A tryptophan in a loop marked the binding site on the target, an archaeal phospholipase/carboxylesterase/thioesterase domain-containing protein. The site also held aliphatic side chains and several acidic ones, and the binder set against it was a nanobody of 118 residues.

Target sequence: MLIWAHGLWGSPNGSKVTAIRESGIKVNSPDFNNMELDERVDILNELVSKEEVVLAGSSYGGLACALVAQQQPKQVKGMLLLAPALHLPEAPNNAPENLVAPKDLPITIIHSTTDEIVPISASQNYVDRSENKINLIEVEDSHVLENSIELIISETNKLLNR

Starting nanobody: QVQLVESGGGLVQPGGSLRLSCAASGFPFGYYTMNWYRQVPGQGLEWVTSIRYFGRTTYADSVKGRFTVSRDNPKSTVSLQMNSLKPEDTGVYYCMAYNVFQPEVVHWGQGTQVTVSS

The two are predicted to dock like this:
């Protein structure tokens, strides 16, 4: 099962998650509207405790996914991060350098090298500090990855079909 | 061009109230934490309060319980309700914004004068 974590001002029915659903993938997409990071992480932690899942998240939602994967690594069997905000000082506890990937988790990150909202270095630094062979796919797009939808669907299927 | 414009300052008696407003333009307001700072005469710049993009607030101990910060994201404004004002609250009040995703990006207003005096 795929759980989708939308970004700061996103919705559970945004264009990216809608495209994933229309490709035939079953998606659980909680509504994080008006929720701070800690509240989003609490909801995701409850969802992953019920069964093993693939997490997918965009921007701020990608940060929430990375935190949950770090807290419950046995419950996450794959993770897809889209322009993830992994550099933010609020997590974990004003020490973003402590945010690392679980060793054996299959992880794909898709991030634009020209992202004007979240710098590509947020993903590059996460890769460099993690003892995980993260698949970082750098594209030329925007923060919302509007031209990378087929790549997003392809990488989602790879994580689900392991 | 980025602008932060404070308003609502003035002269008020001790125990009185004022409401400050900060109008923001030229940046995507919802990605910013908004703050109030004040410059008290003869002293340094003092942090007063912060409000995050979804409305979670924090306050300096000297103003907690007397001041309330709020924001209106559709209108790109932040407000500071100041009650039970004291002479030590006298100063120039500044609106400040920093980007949640790039916190080194900081914008300052020009300030509004608050004078608490008989």
């Amino acid at each position: 099962m795929l759980i989708w974590a939308h970004g700061l001002w996103g919705s559970p029915n945004g264009s990216k998650v809608t495209a994933i659903r229309e490709s035939g993938i079953k998606v659980n997409s909680p509504d994080f509207n008006n929720m701070e990071l800690d509240e989003r992480v609490d909801i995701l932690n409850e969802l992953v405790s019920k069964e093993e899942v693939v997490l997918a998240g965009s921007s701020y939602g990608g940060l929430a996914c990375a935190l949950v994967a770090q807290q419950q690594p046995k419950q996450v069997k794959g993770m897809l991060l889209l322009a993830p905000a992994l550099h933010l000082p609020e997590a974990p506890n004003n020490a973003p350098e402590n945010l690392v990937a679980p060793k054996d988790l299959p992880i794909t990150i898709i991030h634009s090298t020209t992202d004007e909202i979240v710098p590509i270095s947020a993903s590059q630094n996460y890769v460099d500090r993690s003892e995980n062979k993260i698949n970082l796919i750098e594209v030329e797009d925007s923060h919302v990855l509007e031209n990378s939808i087929e790549l997003i669907i392809s990488e989602t299927n790879k994580l689900l079909n392991r | 061009q980025v602008q932060l414009v404070e308003s609502g300052g003035g002269l008020v008696q001790p125990g009185g109230s004022l409401r400050l407003s900060c109008a923001a333009s030229g940046f995507p307001f919802g990605y910013y934490t908004m703050n109030w700072y004040r410059q008290v005469p003869g002293q340094g710049l003092e942090w007063v309060t912060s409000i995050r993009y979804f409305g979670r607030t924090t306050y300096a101990d000297s103003v907690k319980g007397r001041f309330t910060v709020s924001r209106d994201n559709p209108k790109s404004t932040v407000s500071l309700q100041m009650n039970s004002l004291k002479p030590e609250d006298t100063g120039v009040y500044y609106c400040m914004a920093y980007n949640v995703f790039q916190p080194e990006v900081v914008h300052w207003g020009q300030g509004t004068q608050v004078t608490v005096s008989s």

All structures and binding outcomes described here were computed, and none was measured. Residues are numbered sequentially along each chain, not by an antibody scheme.

In the starting model, the binder's Gly30, Tyr31 and Phe54 met that tryptophan, Trp9. Arginines in CDR2 faced the target's acids, while CDR3 lay against its nonpolar loop residues. Each variant was made from the working design, the best one up to that point.

The first swap, Arg56His, replaced a CDR2 arginine that rested against target Glu36 and formed salt bridges with Asp38 and Glu39. For this variant, the predicted strength of binding shrank, and the swap was dropped. No reliable pose emerged, but histidine, shorter and mostly neutral, probably could not pair with both acids.

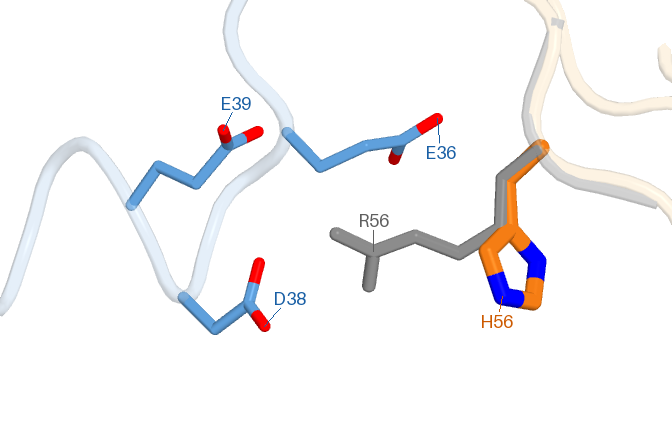
Arg56His, laid onto the earlier pose near target Glu36, Asp38 and Glu39, with the old side chain gray, the new one orange and target residues blue. Throughout, dashed lines are the polar contacts of just the one model drawn; the text goes by what most predictions agree on, which may be fewer bonds.

Arg52Ala replaced the other CDR2 arginine, which formed salt bridges with target Glu36 and Glu90. The thing to know about this swap is that it greatly weakened the modelled interaction. The variant could not be placed with confidence; presumably a methyl group offered neither the charge nor the reach that these glutamates favored.

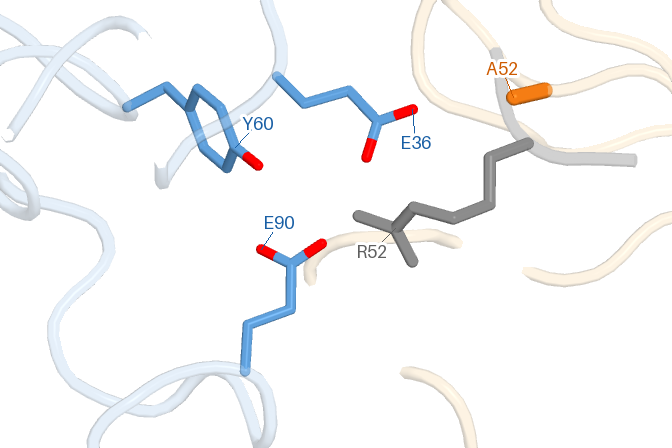
Arg52Ala beside target Glu36, Tyr60 and Glu90.

Gly55Asp put an acid at a CDR2 position with no steady target contact. Affinity was estimated to be close to that of the working design, and glycine stayed. The aspartate found no partner either. Elsewhere, binder Arg56 traded a salt bridge with target Glu39 for one with Glu36, among other gains and losses that may have cancelled out.

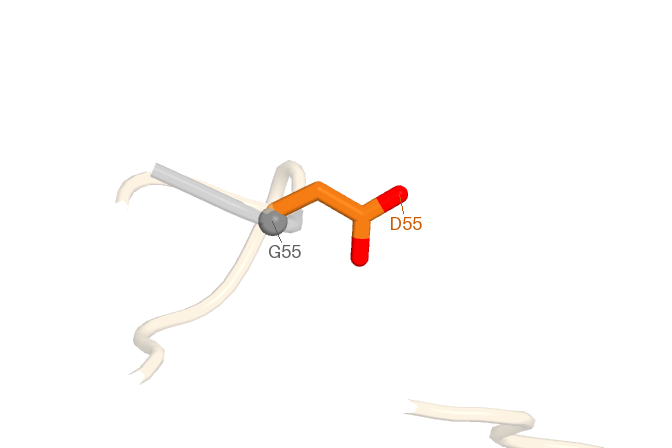
Gly55Asp, with the old binder laid onto the new pose and no target residue close enough to draw.

Tyr53Pro exchanged a CDR2 tyrosine that lay against target Leu8 and hydrogen-bonded to Tyr60. Predicted binding grew much stronger, and this variant became the working design. Proline only grazed target Trp9, and binder Tyr31 lost touch with target Leu8. However, binder Arg52 gained a hydrogen bond to target Tyr60, and binder Gln102 gained one to the backbone of target Ile117. The small, rigid ring may have shaped the loop so that other residues fitted better.

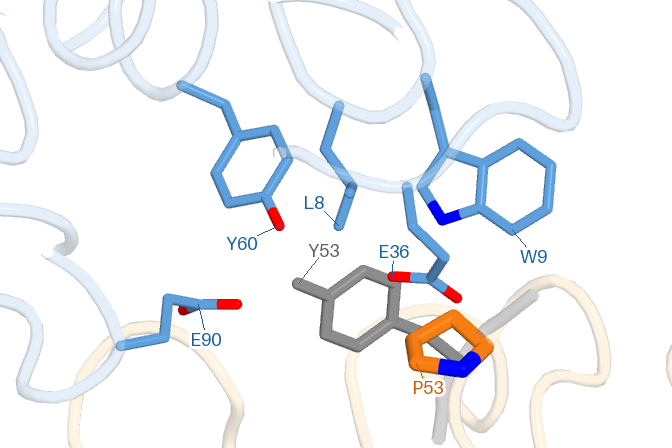
Tyr53Pro among target Leu8, Trp9, Glu36, Tyr60 and Glu90.

Tyr31His, Arg52Phe, Val100Ile and Phe101Thr came together. In the binder, Tyr31 had touched target Trp9, Arg52 had held its glutamates and target Tyr60, and Val100 had brushed target Leu88. Phe101 had nestled among target Leu8, Tyr60, Ala85, Leu88, Ile117 and Val118. The combination sharply weakened the predicted interaction and left no trustworthy pose. Losing a charge and a well-packed ring was a plausible cause, though no single swap could be blamed.

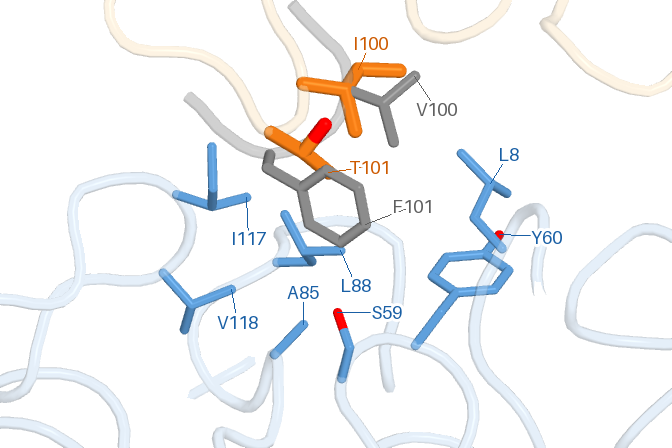
Phe101Thr and Val100Ile, laid onto the earlier pose near target Leu8, Tyr60, Ala85, Leu88, Ile117 and Val118.

Arg56Thr returned to the arginine that bridged target Asp38 and Glu39. Estimated affinity was far lower than that of the working design. The pose was again uncertain, but threonine, like histidine, probably lacked the length and positive charge to engage these helical acids.

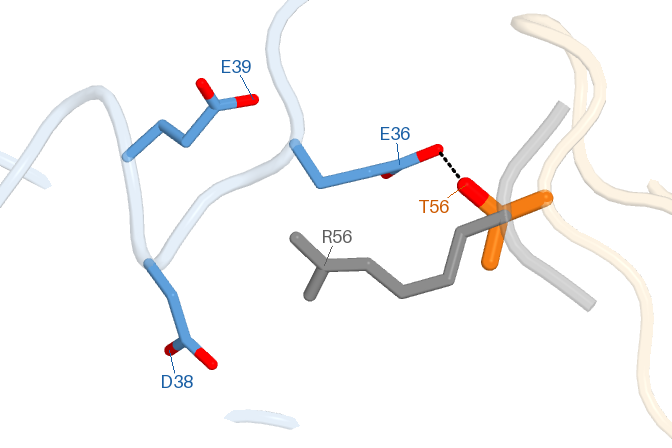
Arg56Thr beside target Glu36, Asp38 and Glu39.

Gln102Arg altered a CDR3 glutamine that hydrogen-bonded to the backbone of target Glu116 and Ile117. The computed strength of binding grew, and the swap was kept. Arginine preserved those bonds and also leaned on target Pro119, although binder Arg52 lost its bond to target Tyr60. The added packing, and perhaps a positive charge near target Asp115 and Glu116, could account for the gain.

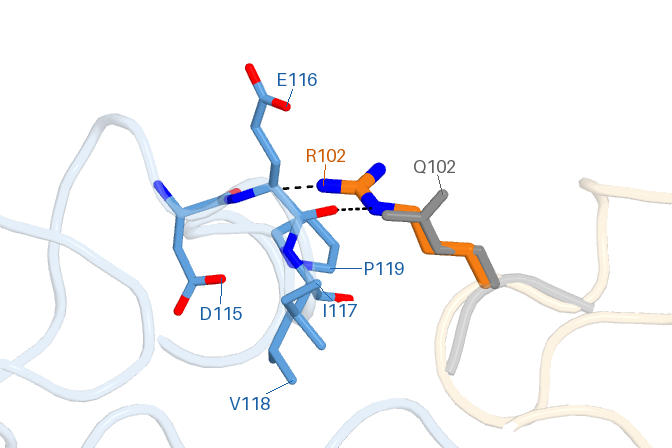
Gln102Arg along the target loop from Asp115 to Pro119.

Phe54Leu replaced a CDR2 ring that sat against target Leu8, Trp9 and Asn34. This swap weakened the modelled interaction and was set aside. Leucine reached the same residues, and binder Tyr31 gained a contact with target Ile117, so the contacts alone did not explain the decline. A flat aromatic surface may have matched the tryptophan better than a branched one.

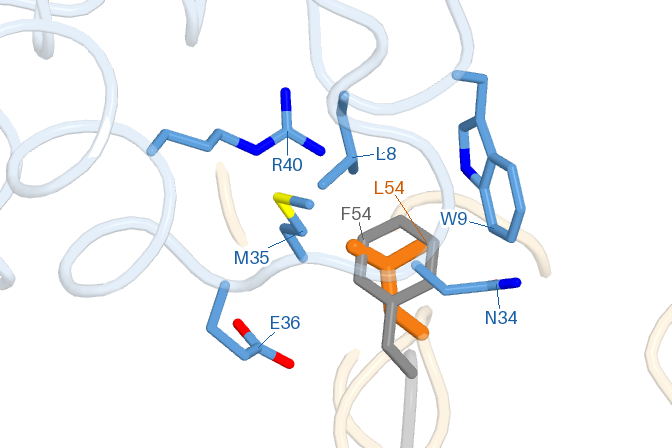
Phe54Leu near target Leu8, Trp9, Asn34 and Met35.

Asn99Leu changed a CDR3 residue that made no lasting contact with the target. The variant's affinity was estimated to be lower than that of the working design. Leucine made no lasting contact either, leaving the cause unclear, although the asparagine might have helped to shape its own loop.

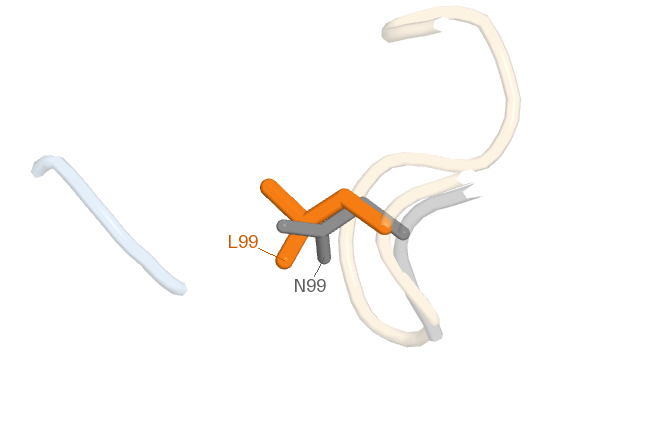
Asn99Leu, with no target residue close enough to draw.

Phe54Glu, Val100Ile, Phe101Pro and Arg102Thr were combined next. These binder positions had met, respectively, the target's Trp9 patch, the edges of Leu88 and Glu90, the nonpolar cluster around Ile117, and the loop from Glu116 to Pro119. Predicted binding strength fell steeply, and no dependable pose was found. Removing both rings probably cost much nonpolar packing, but the separate effects could not be untangled.

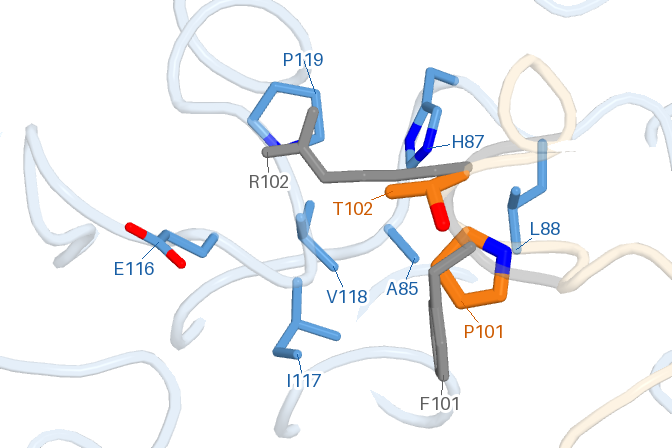
Phe101Pro and Arg102Thr, laid onto the earlier pose near target His87, Leu88, Glu116, Ile117 and Pro119.

Pro28Asp replaced a CDR1 proline that had no steady partner on the target. It left the predicted interaction about where it was, and the working design stood. Aspartate likewise made no steady contact, and binder Arg52 regained its hydrogen bond to target Tyr60 without evident benefit.

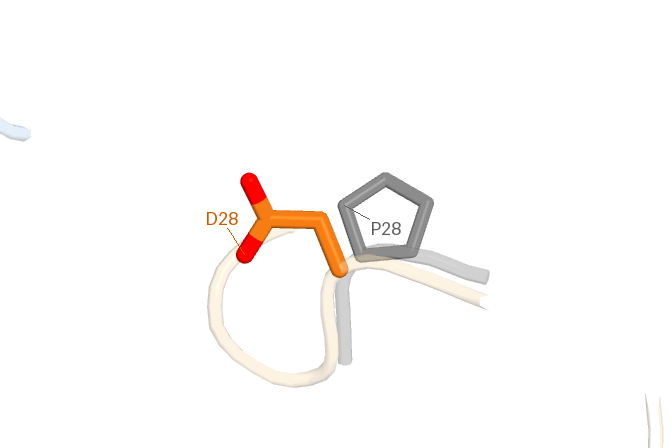
Pro28Asp, with no target residue within drawing range.

Phe101Leu changed the CDR3 residue whose ring sat in the nonpolar cluster and whose backbone hydrogen-bonded to target His87. Estimated affinity was close to that of the working design, which kept phenylalanine. Leucine retained only the backbone bond and the contact with target Ile117, but binder Val100, Arg102 and Pro103 settled against target Leu8, Ile117 and Leu88, respectively. These neighbors apparently made up for the smaller side chain.

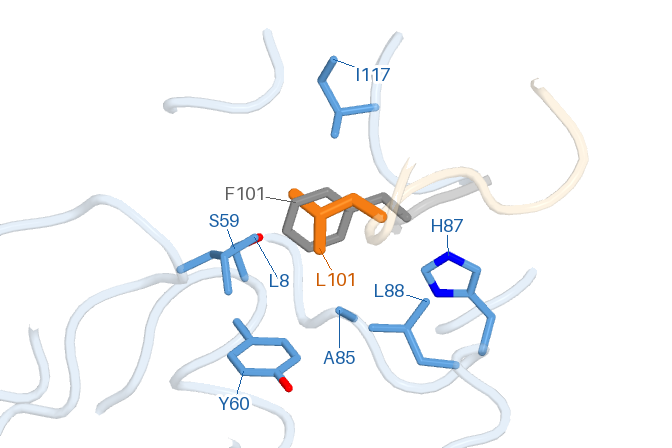
Phe101Leu among target Leu8, Tyr60, Ala85, His87, Leu88 and Ile117.

Val100Thr put a hydroxyl in place of a methyl group on a CDR3 residue that only skimmed target Leu88 and Glu90. The predicted strength of binding shrank greatly. Threonine still brushed Leu88, and binder Arg52 recovered its bond to target Tyr60, so the contacts did not account for so large a loss. Valine may have supported the loop through nonpolar packing.

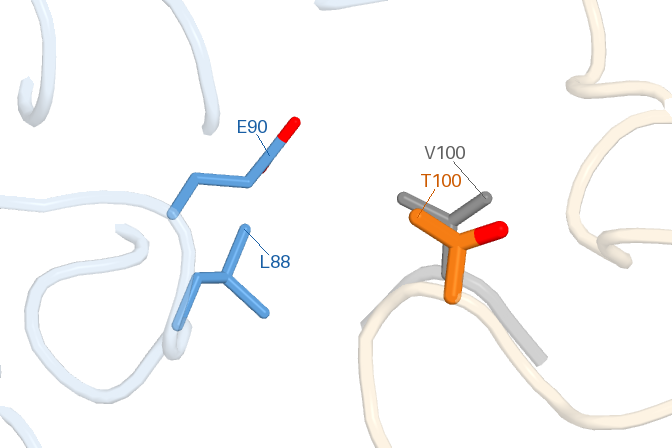
Val100Thr beside target Leu88 and Glu90.

Pro28Asp reappeared with Thr33Val, Tyr98Gln and Val106Thr, all at CDR1 or CDR3 positions lacking steady target contacts. Together they strengthened the modelled interaction, and all four entered the working design. None of the new residues engaged the target steadily, which suggested an indirect effect on the loops. Pro28Asp alone had made little difference, and the gain could not be assigned to any one swap.

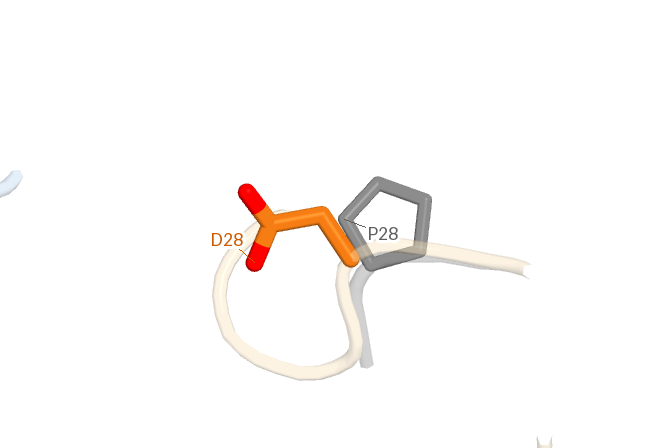
Pro28Asp in the combined variant, with no target residue near enough to show.

Arg52Asp reversed the charge of the residue paired with target Glu36 and Glu90. Affinity was estimated to be far lower than that of the working design. No convincing pose emerged. As with alanine, the salt bridges were presumably lost, and here repulsion between acids may have added to the cost.

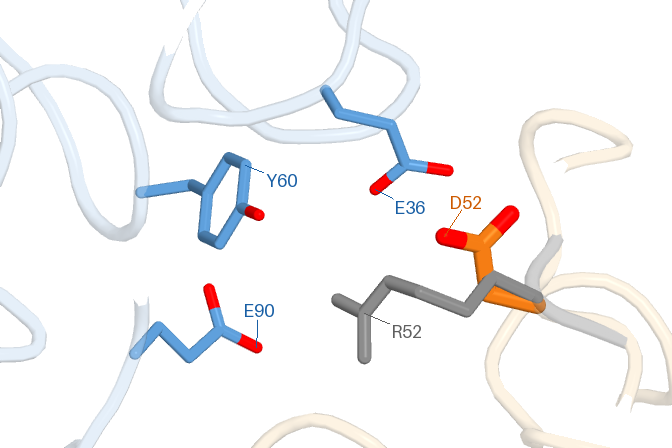
Arg52Asp, laid onto the earlier pose near target Glu36, Tyr60 and Glu90.

The best design overall carried Pro28Asp, Thr33Val, Tyr53Pro, Tyr98Gln, Gln102Arg and Val106Thr. It was predicted to bind far better than the starting nanobody, through a confidently modelled interface.

Final nanobody: QVQLVESGGGLVQPGGSLRLSCAASGFDFGYYVMNWYRQVPGQGLEWVTSIRPFGRTTYADSVKGRFTVSRDNPKSTVSLQMNSLKPEDTGVYYCMAQNVFRPEVTHWGQGTQVTVSS

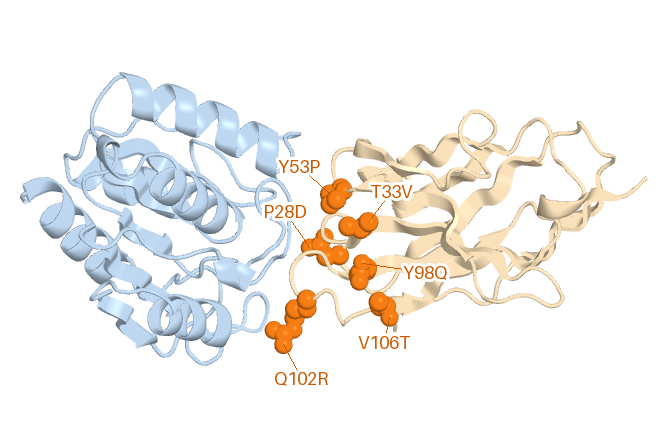
The final complex, with the target pale blue, the binder pale orange and side chains that differ from the start as orange spheres.

Against this target, the predictions favored long, positively charged side chains facing the acids: binder Arg52 for target Glu36 and Glu90, and binder Arg56 for target Asp38 and Glu39. At target Leu8 and Trp9 they preferred an aromatic ring at binder position 54, alongside Tyr31 and the backbone of Gly30. The nonpolar cluster accepted phenylalanine or leucine at binder position 101, while arginine at 102 suited the loop around target Glu116. Binder residues with little direct contact mattered too, with Pro53, Asn99, Val100 and the joint swaps at 28, 33, 98 and 106 all favored. The changes to avoid, by these predictions, were removing either CDR2 arginine, trading the ring at 54 for leucine, putting leucine at 99 or a polar threonine at 100, and replacing several contact residues at once.